User: The target is FAD assembly factor SdhE from Oceanospirillales.

Target sequence: MLELDVILIPFVEQAFDALSEDDKQRYEDLLAQEDTELFVWFMDRQIPEDADLARIVSMVLEHARTRKL

Starting nanobody, numbered sequentially along its chain: QVQLQESGGGLVQAGGSLRLSCAASGRAFLLRTMGWFRQAPGKEREFVAAVRLSDGSTYYADSVKGRFTISRDNAKNTVFLQMNSLKPEDTAVYYCAGSLLNSSTLTSQGSAYWGKGTQVTVSS

A model of the two together, with the target as the first chain:
């Protein structure tokens, strides 16, 4: 999905290396989720029920809000 | 960073075979899907084949079904495209693509990393 790549790719390129090891694992777990779940969390702004997913989604959305293209 | 590097392109006679390789490096462990696109002169880039890395599911454009096989190296972030029964219409630059998404289909519009491309030329 084009909307998802505007969020996910810049995070990998710009933020991933600075994450703690736990947050790196959270990001990998996030990418393992179904695309429909990712769409709901990032595009419809619903909060994941799982606390670890909720944490990393929040971080990715914050990065997207503050980054330069 | 995720980097993709294609190899195996070249000139082949119609009816012949080629095997393309794509090696993914850097943060390649984040990729969930890998595949191939191609672009002939004056045409739009078109999907050829993809493999979902989690379960090995494969997907093909109708134009190549039965002739091309996508596969992967389980120990490496490497994907192969075996191209058999090649036709002049298969002449194109072939691009490796990778995605962070579990989508069954790569798209040129999706979350994709791209290689530089490798030329395949099929002479009659």
């Amino acid at each position: 999905m084009l909307e998802l790549d505007v969020i996910l790719i810049p995070f990998v390129e710009q933020a991933f290396d600075a994450l703690s090891e736990d947050d790196k694992q959270r990001y990998e777990d996030l990418l393992a989720q179904e695309d429909t779940e990712l769409f709901v969390w990032f595009m419809d702004r619903q909060i994941p029920e799982d606390a670890d997913l909720a944490r990393i989604v929040s971080m990715v959305l914050e990065h997207a809000r503050t980054r330069k293209l | 960073q995720v980097q993709l590097q294609e190899s195996g392109g070249g000139l082949v006679q119609a009816g012949g075979s080629l095997r393309l390789s794509c090696a993914a490096s850097g943060r390649a462990f984040l990729l969930r899907t890998m595949g191939w696109f191609r672009q002939a002169p004056g045409k739009e880039r078109e999907f050829v084949a993809a493999v979902r890395l989690s379960d090995g599911s494969t997907y093909y454009a109708d134009s190549v079904k039965g002739r091309f096989t996508i596969s992967r190296d389980n120990a490496k972030n490497t994907v192969f495209l075996q191209m058999n029964s090649l036709k002049p219409e298969d002449t194109a630059v072939y691009y490796c693509a990778g995605s962070l998404l579990n989508s069954s289909t790569l798209t040129s519009q999706g979350s994709a990393y791209w290689g530089k491309g490798t030329q395949v030329t099929v002479s009659s």

All structures and binding outcomes here are computed, with no experimental support.

The first design makes S111→A in the binder's CDR3, where serine rests against target D5. What happens?

Reply: Predicted affinity decreases, and no reliable pose emerges. The serine hydroxyl may suit the acidic D5 better than a bare methyl group does.

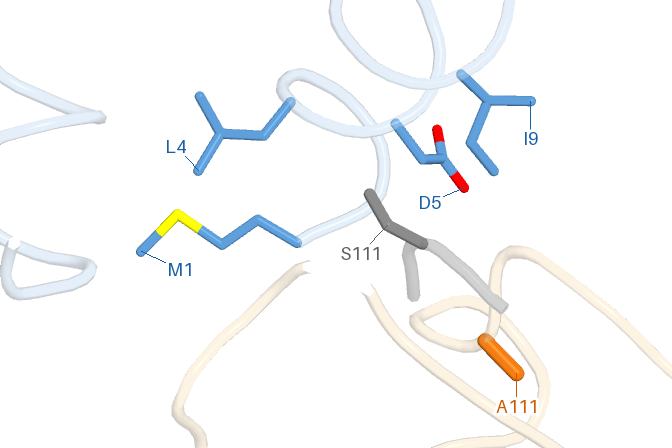
S111→A near target L4, D5 and I9, with the old side chain gray, the new one orange and target residues blue. These views use one predicted model apiece and draw its polar contacts as dashes; a bond that most other predictions lack is treated as absent in the text.

User: Binder N102 hydrogen-bonds to the backbone of target L31, A32 and Q33, while its own backbone bonds to D35. What about N102→Y?

Reply: Computed binding goes down, leaving the placement uncertain. A bulky ring probably cannot reproduce the small amide's close fit against the target backbone.

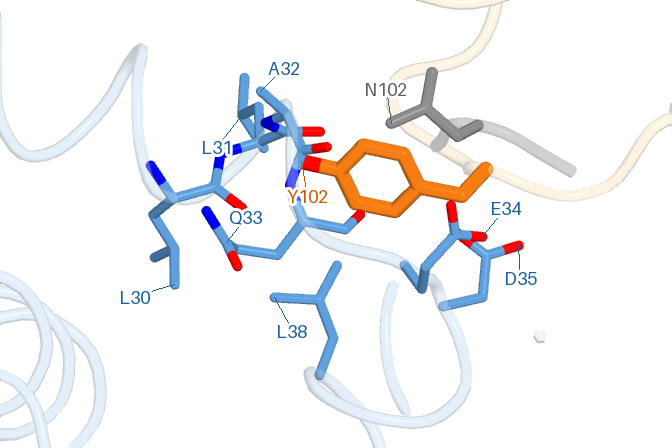
N102→Y beside target L31, A32, Q33 and D35.

User: Binder L101 lies against target L4. How does L101→I fare?

Reply: Predicted affinity is about the same, so the starting design remains the incumbent. Isoleucine touches target M1, L4, D5, L8 and D35. New polar contacts form elsewhere, but binder N102 loses hydrogen bonds, and these shifts may cancel.

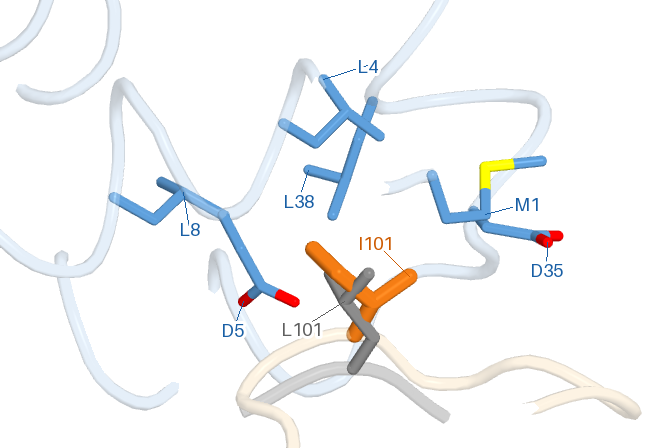
L101→I among target M1, L4, D5, L8 and D35.

User: Binder L106 and T107 make no lasting target contact. What do L106→P and T107→D do together?

Reply: The pair is disfavored by the calculation, with no dependable pose. Contacts don't explain this, and neither change can be singled out.

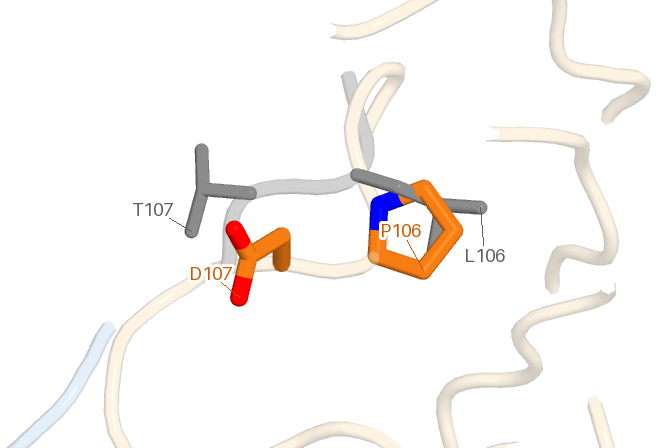
L106→P and T107→D, with no target residue near enough to draw.

User: Binder L100 sits against target L8, I9 and L31. What follows from L100→N?

Reply: Predicted binding is weaker, and the binder has no settled position. A polar amide is likely a poor partner for these hydrocarbon side chains, which cannot replace its hydrogen bonds to water.

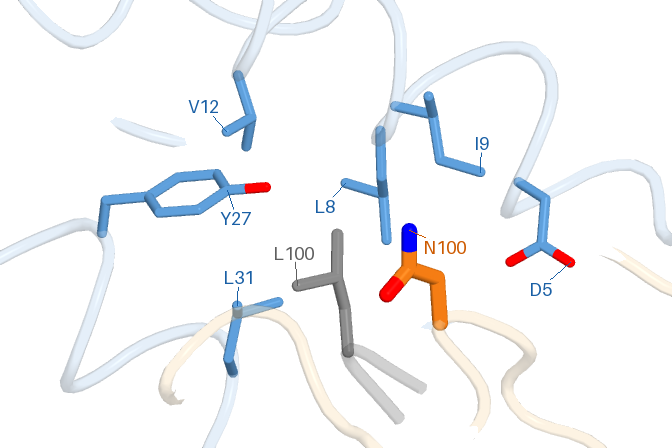
L100→N among target L8, I9, V12 and L31.

User: And Q109→Y, where the binder's glutamine only grazes target D5?

Reply: Computed binding holds steady, and the incumbent stays. Tyrosine merely brushes target L2, which probably adds little, and binder S103 loses its backbone bond to target D35.

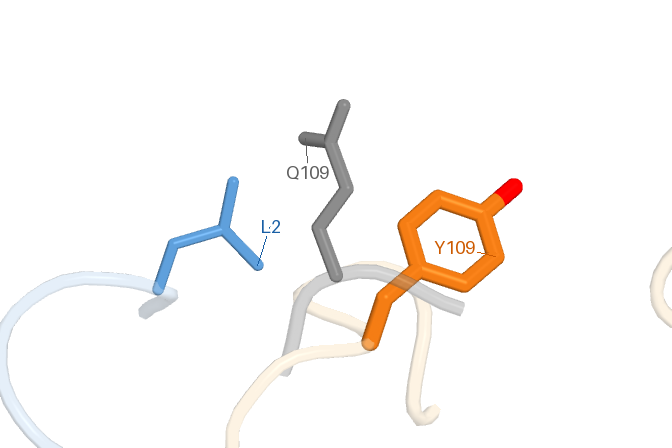
Q109→Y near target L2.

User: In CDR1, binder R32 hydrogen-bonds to the backbone of target E28. What does R32→V do?

Reply: Predicted affinity falls, without a trustworthy pose. Short, branched valine may be unable to reach the target here.

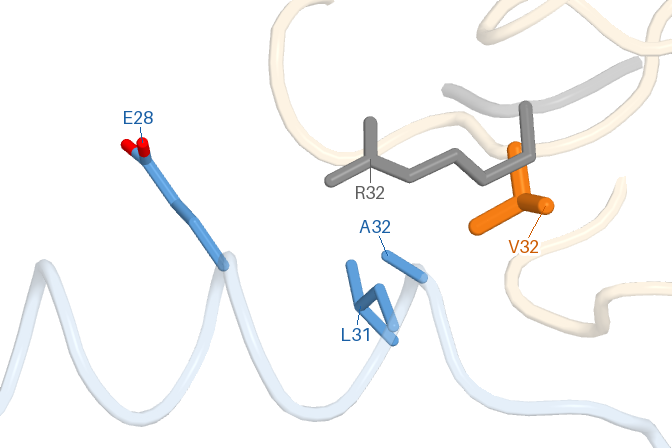
R32→V near target E28, L31 and A32.

User: Binder S103 bonds through its backbone to target D35. What about S103→K?

Reply: Predicted binding is essentially unchanged, so the change is not kept. Lysine forms a salt bridge with target D5, and binder R52 gains one with E34, but binder N102 loses its bond to D35. Exposed salt bridges often yield little net benefit, which may apply here.

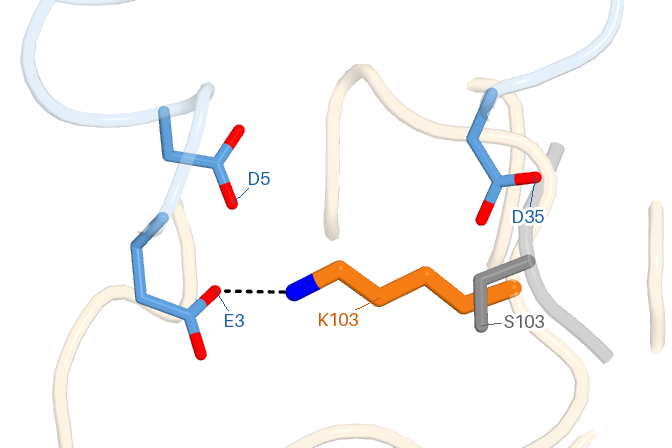
S103→K near target E3, D5 and D35.

User: Back at binder R32, with its bond to the target E28 backbone, how does R32→Q fare?

Reply: Predicted affinity increases, making this design the incumbent. Glutamine rests against target L31. Binder R52 gains a salt bridge to target E34, binder L30 reaches Y27 and binder L101 reaches M1, although N102 loses several hydrogen bonds. Glutamine may offer reach that valine lacks while fitting more easily than arginine.

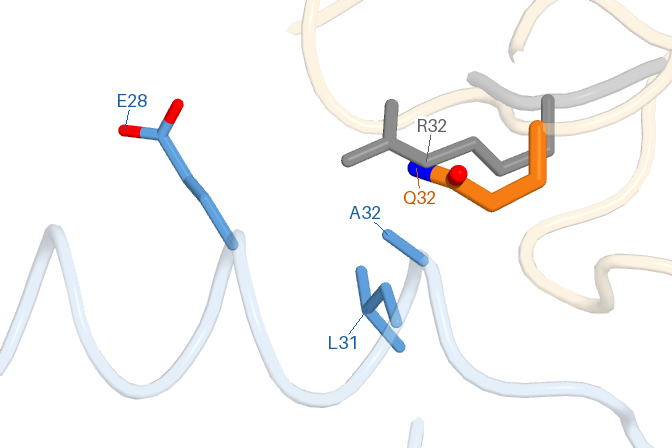
R32→Q beside target E28, L31 and A32.

User: Binder L101 now touches target M1, L4 and D35, while binder G110 skims M1 and D5. What happens with L101→W plus G110→R?

Reply: Computed binding goes down sharply, and no convincing pose remains. Either larger side chain could crowd the target's N-terminal end, but their effects cannot be separated.

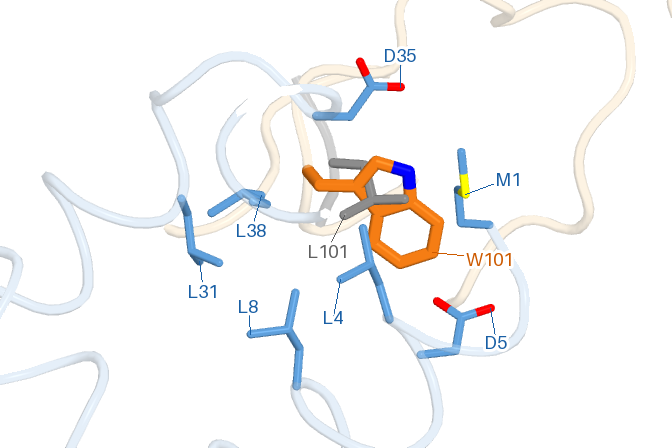
L101→W among target M1, L4, L8 and D35.

User: Binder F29 leans on target F16 and E28. What about F29→D?

Reply: Predicted affinity decreases, with the placement unresolved. Aspartate removes an aromatic partner for F16 and probably brings a repelling charge toward E28.

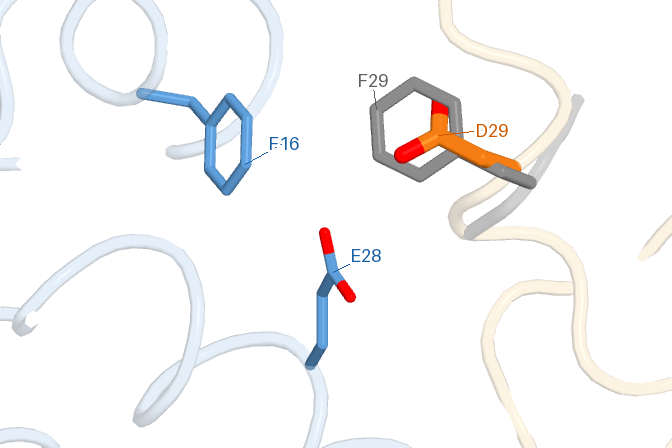
F29→D beside target F16 and E28.

User: What does L101→K do to the binder's contact with target M1, L4 and D35?

Reply: The design is disfavored by the calculation and lacks a reliable pose. Despite nearby acids, this site seems to prefer a hydrophobic side chain, consistent with its tolerance of isoleucine.

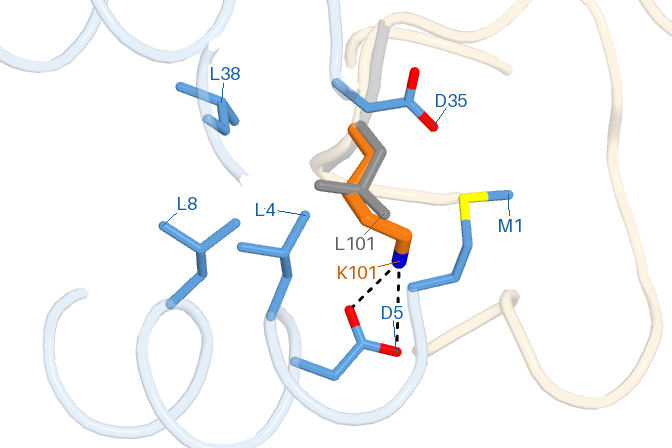
L101→K among target M1, L4, D5 and D35.

User: Binder R27 in CDR1 forms a salt bridge with target D17. How does R27→K compare?

Reply: Predicted binding is stronger, and the change joins R32→Q in the incumbent. Lysine keeps the bridge, lies against target F16 and hydrogen-bonds to the V12 backbone. Its slimmer tip may fit closer to the helix.

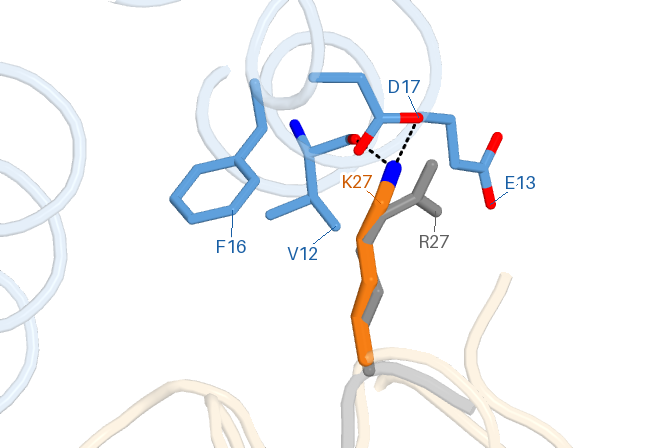
R27→K beside target V12, F16 and D17.

User: Binder G110 has only glancing contact with target M1 and D5. What about G110→V?

Reply: Predicted affinity stays level, so glycine is retained. Valine settles against M1, but contact with a possibly mobile chain end may be worth little.

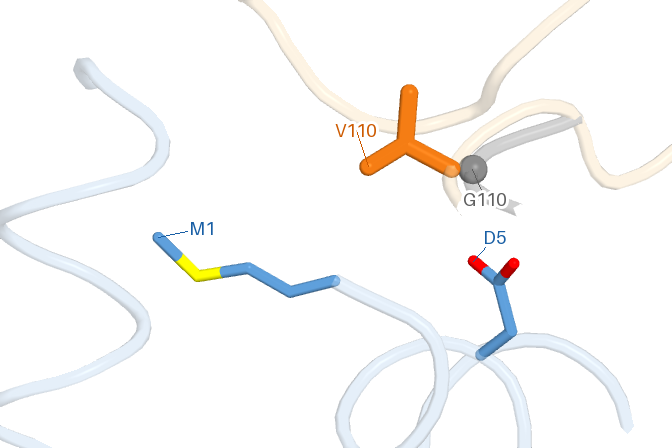
G110→V near target M1 and D5.

User: Binder L30 nestles among target V12, F16, Y27, E28 and L31, and binder S103 hydrogen-bonds to D35. What do L30→P and S103→A do?

Reply: Predicted affinity falls steeply, and the binder cannot be placed with confidence. Proline could strip away hydrophobic packing and distort CDR1, while alanine removes a hydroxyl. Either or both may be responsible.

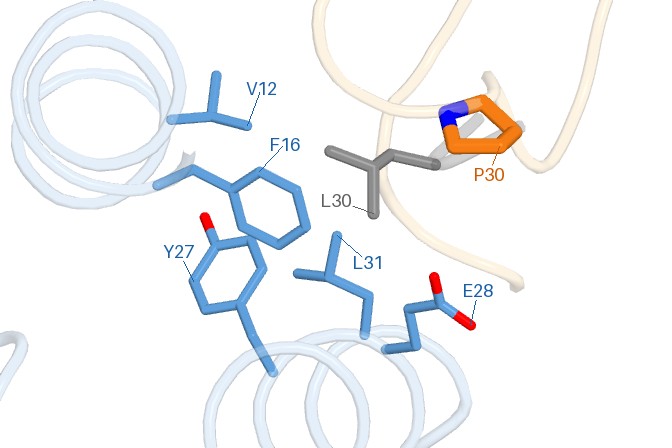
L30→P among target V12, F16, Y27, E28 and L31.

User: Binder N102 touches target A32 and bonds to the backbones of A32 and D35, while binder G110 still skims M1 and D5. What about N102→L with G110→A?

Reply: Predicted binding is much weaker. Leucine still touches A32 but loses the hydrogen bonds, and alanine keeps glycine's faint contacts. Since valine is tolerated at 110, losing asparagine is the likelier cause, though it is not isolated.

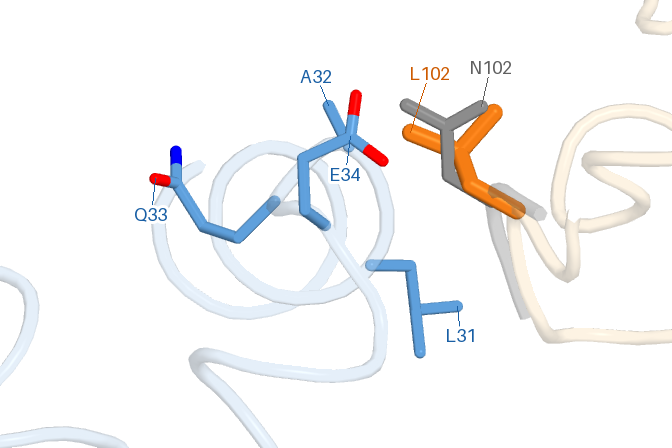
N102→L beside target L31, A32, Q33 and E34.

User: Binder L106 has no stable target contact, and binder Q109 just brushes target L2 and D5. How does L106→P with Q109→F fare?

Reply: Predicted affinity rises, and both changes enter the incumbent. Neither new residue consistently touches the target, but binder S111 gains hydrogen bonds with target D5. Binder K27 loses its bond to V12, and binder A112 its contact with I9. The pair may reshape CDR3, though neither change can be credited alone.

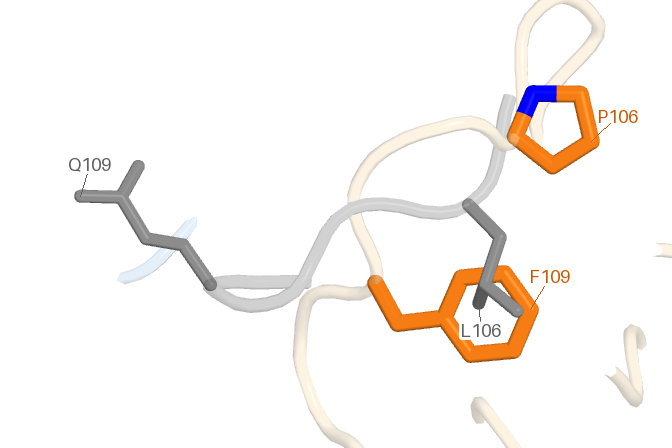
L106→P and Q109→F, with no target residue near enough to draw.

User: Which design is best overall?

Reply: It carries R27→K, R32→Q, L106→P and Q109→F: QVQLQESGGGLVQAGGSLRLSCAASGKAFLLQTMGWFRQAPGKEREFVAAVRLSDGSTYYADSVKGRFTISRDNAKNTVFLQMNSLKPEDTAVYYCAGSLLNSSTPTSFGSAYWGKGTQVTVSS

Its predicted binding is far stronger than the starting design's, with moderate confidence in the modelled interface.

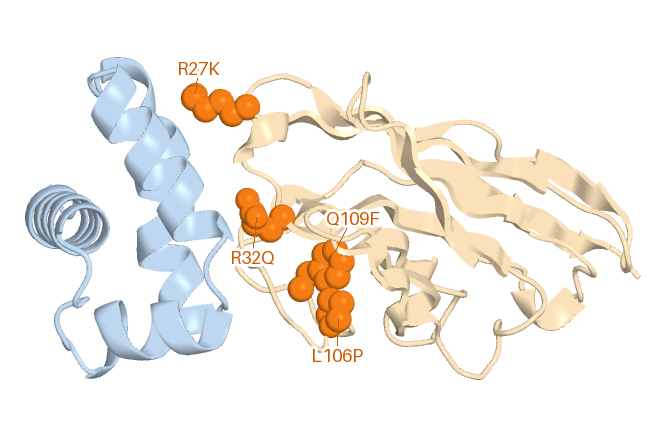
The final complex, with the target pale blue, the binder pale orange and the changed side chains as orange spheres.

User: What does this target want from a binder?

Reply: The predictions favor a hydrophobic center: an aromatic residue at binder position 29 against target F16, and leucines at 30 and 100 covering target L8, I9, V12, Y27 and L31. Binder position 101 suits leucine or isoleucine beside target L4.

Around that center, they favor lysine at 27 for target D17 and glutamine at 32 against L31. Binder N102 bonds to the target backbone and S111 to D5, supported by R52 pairing with target E34 and S103 with D35. The combination of binder P106 and F109 appears to help indirectly.

The calculations argue against putting polar or charged residues into the hydrophobic center, valine at 32, alanine at 111, or tyrosine at 102. Proline at 30, tryptophan at 101 and leucine at 102 also look risky, though each appears only alongside another change.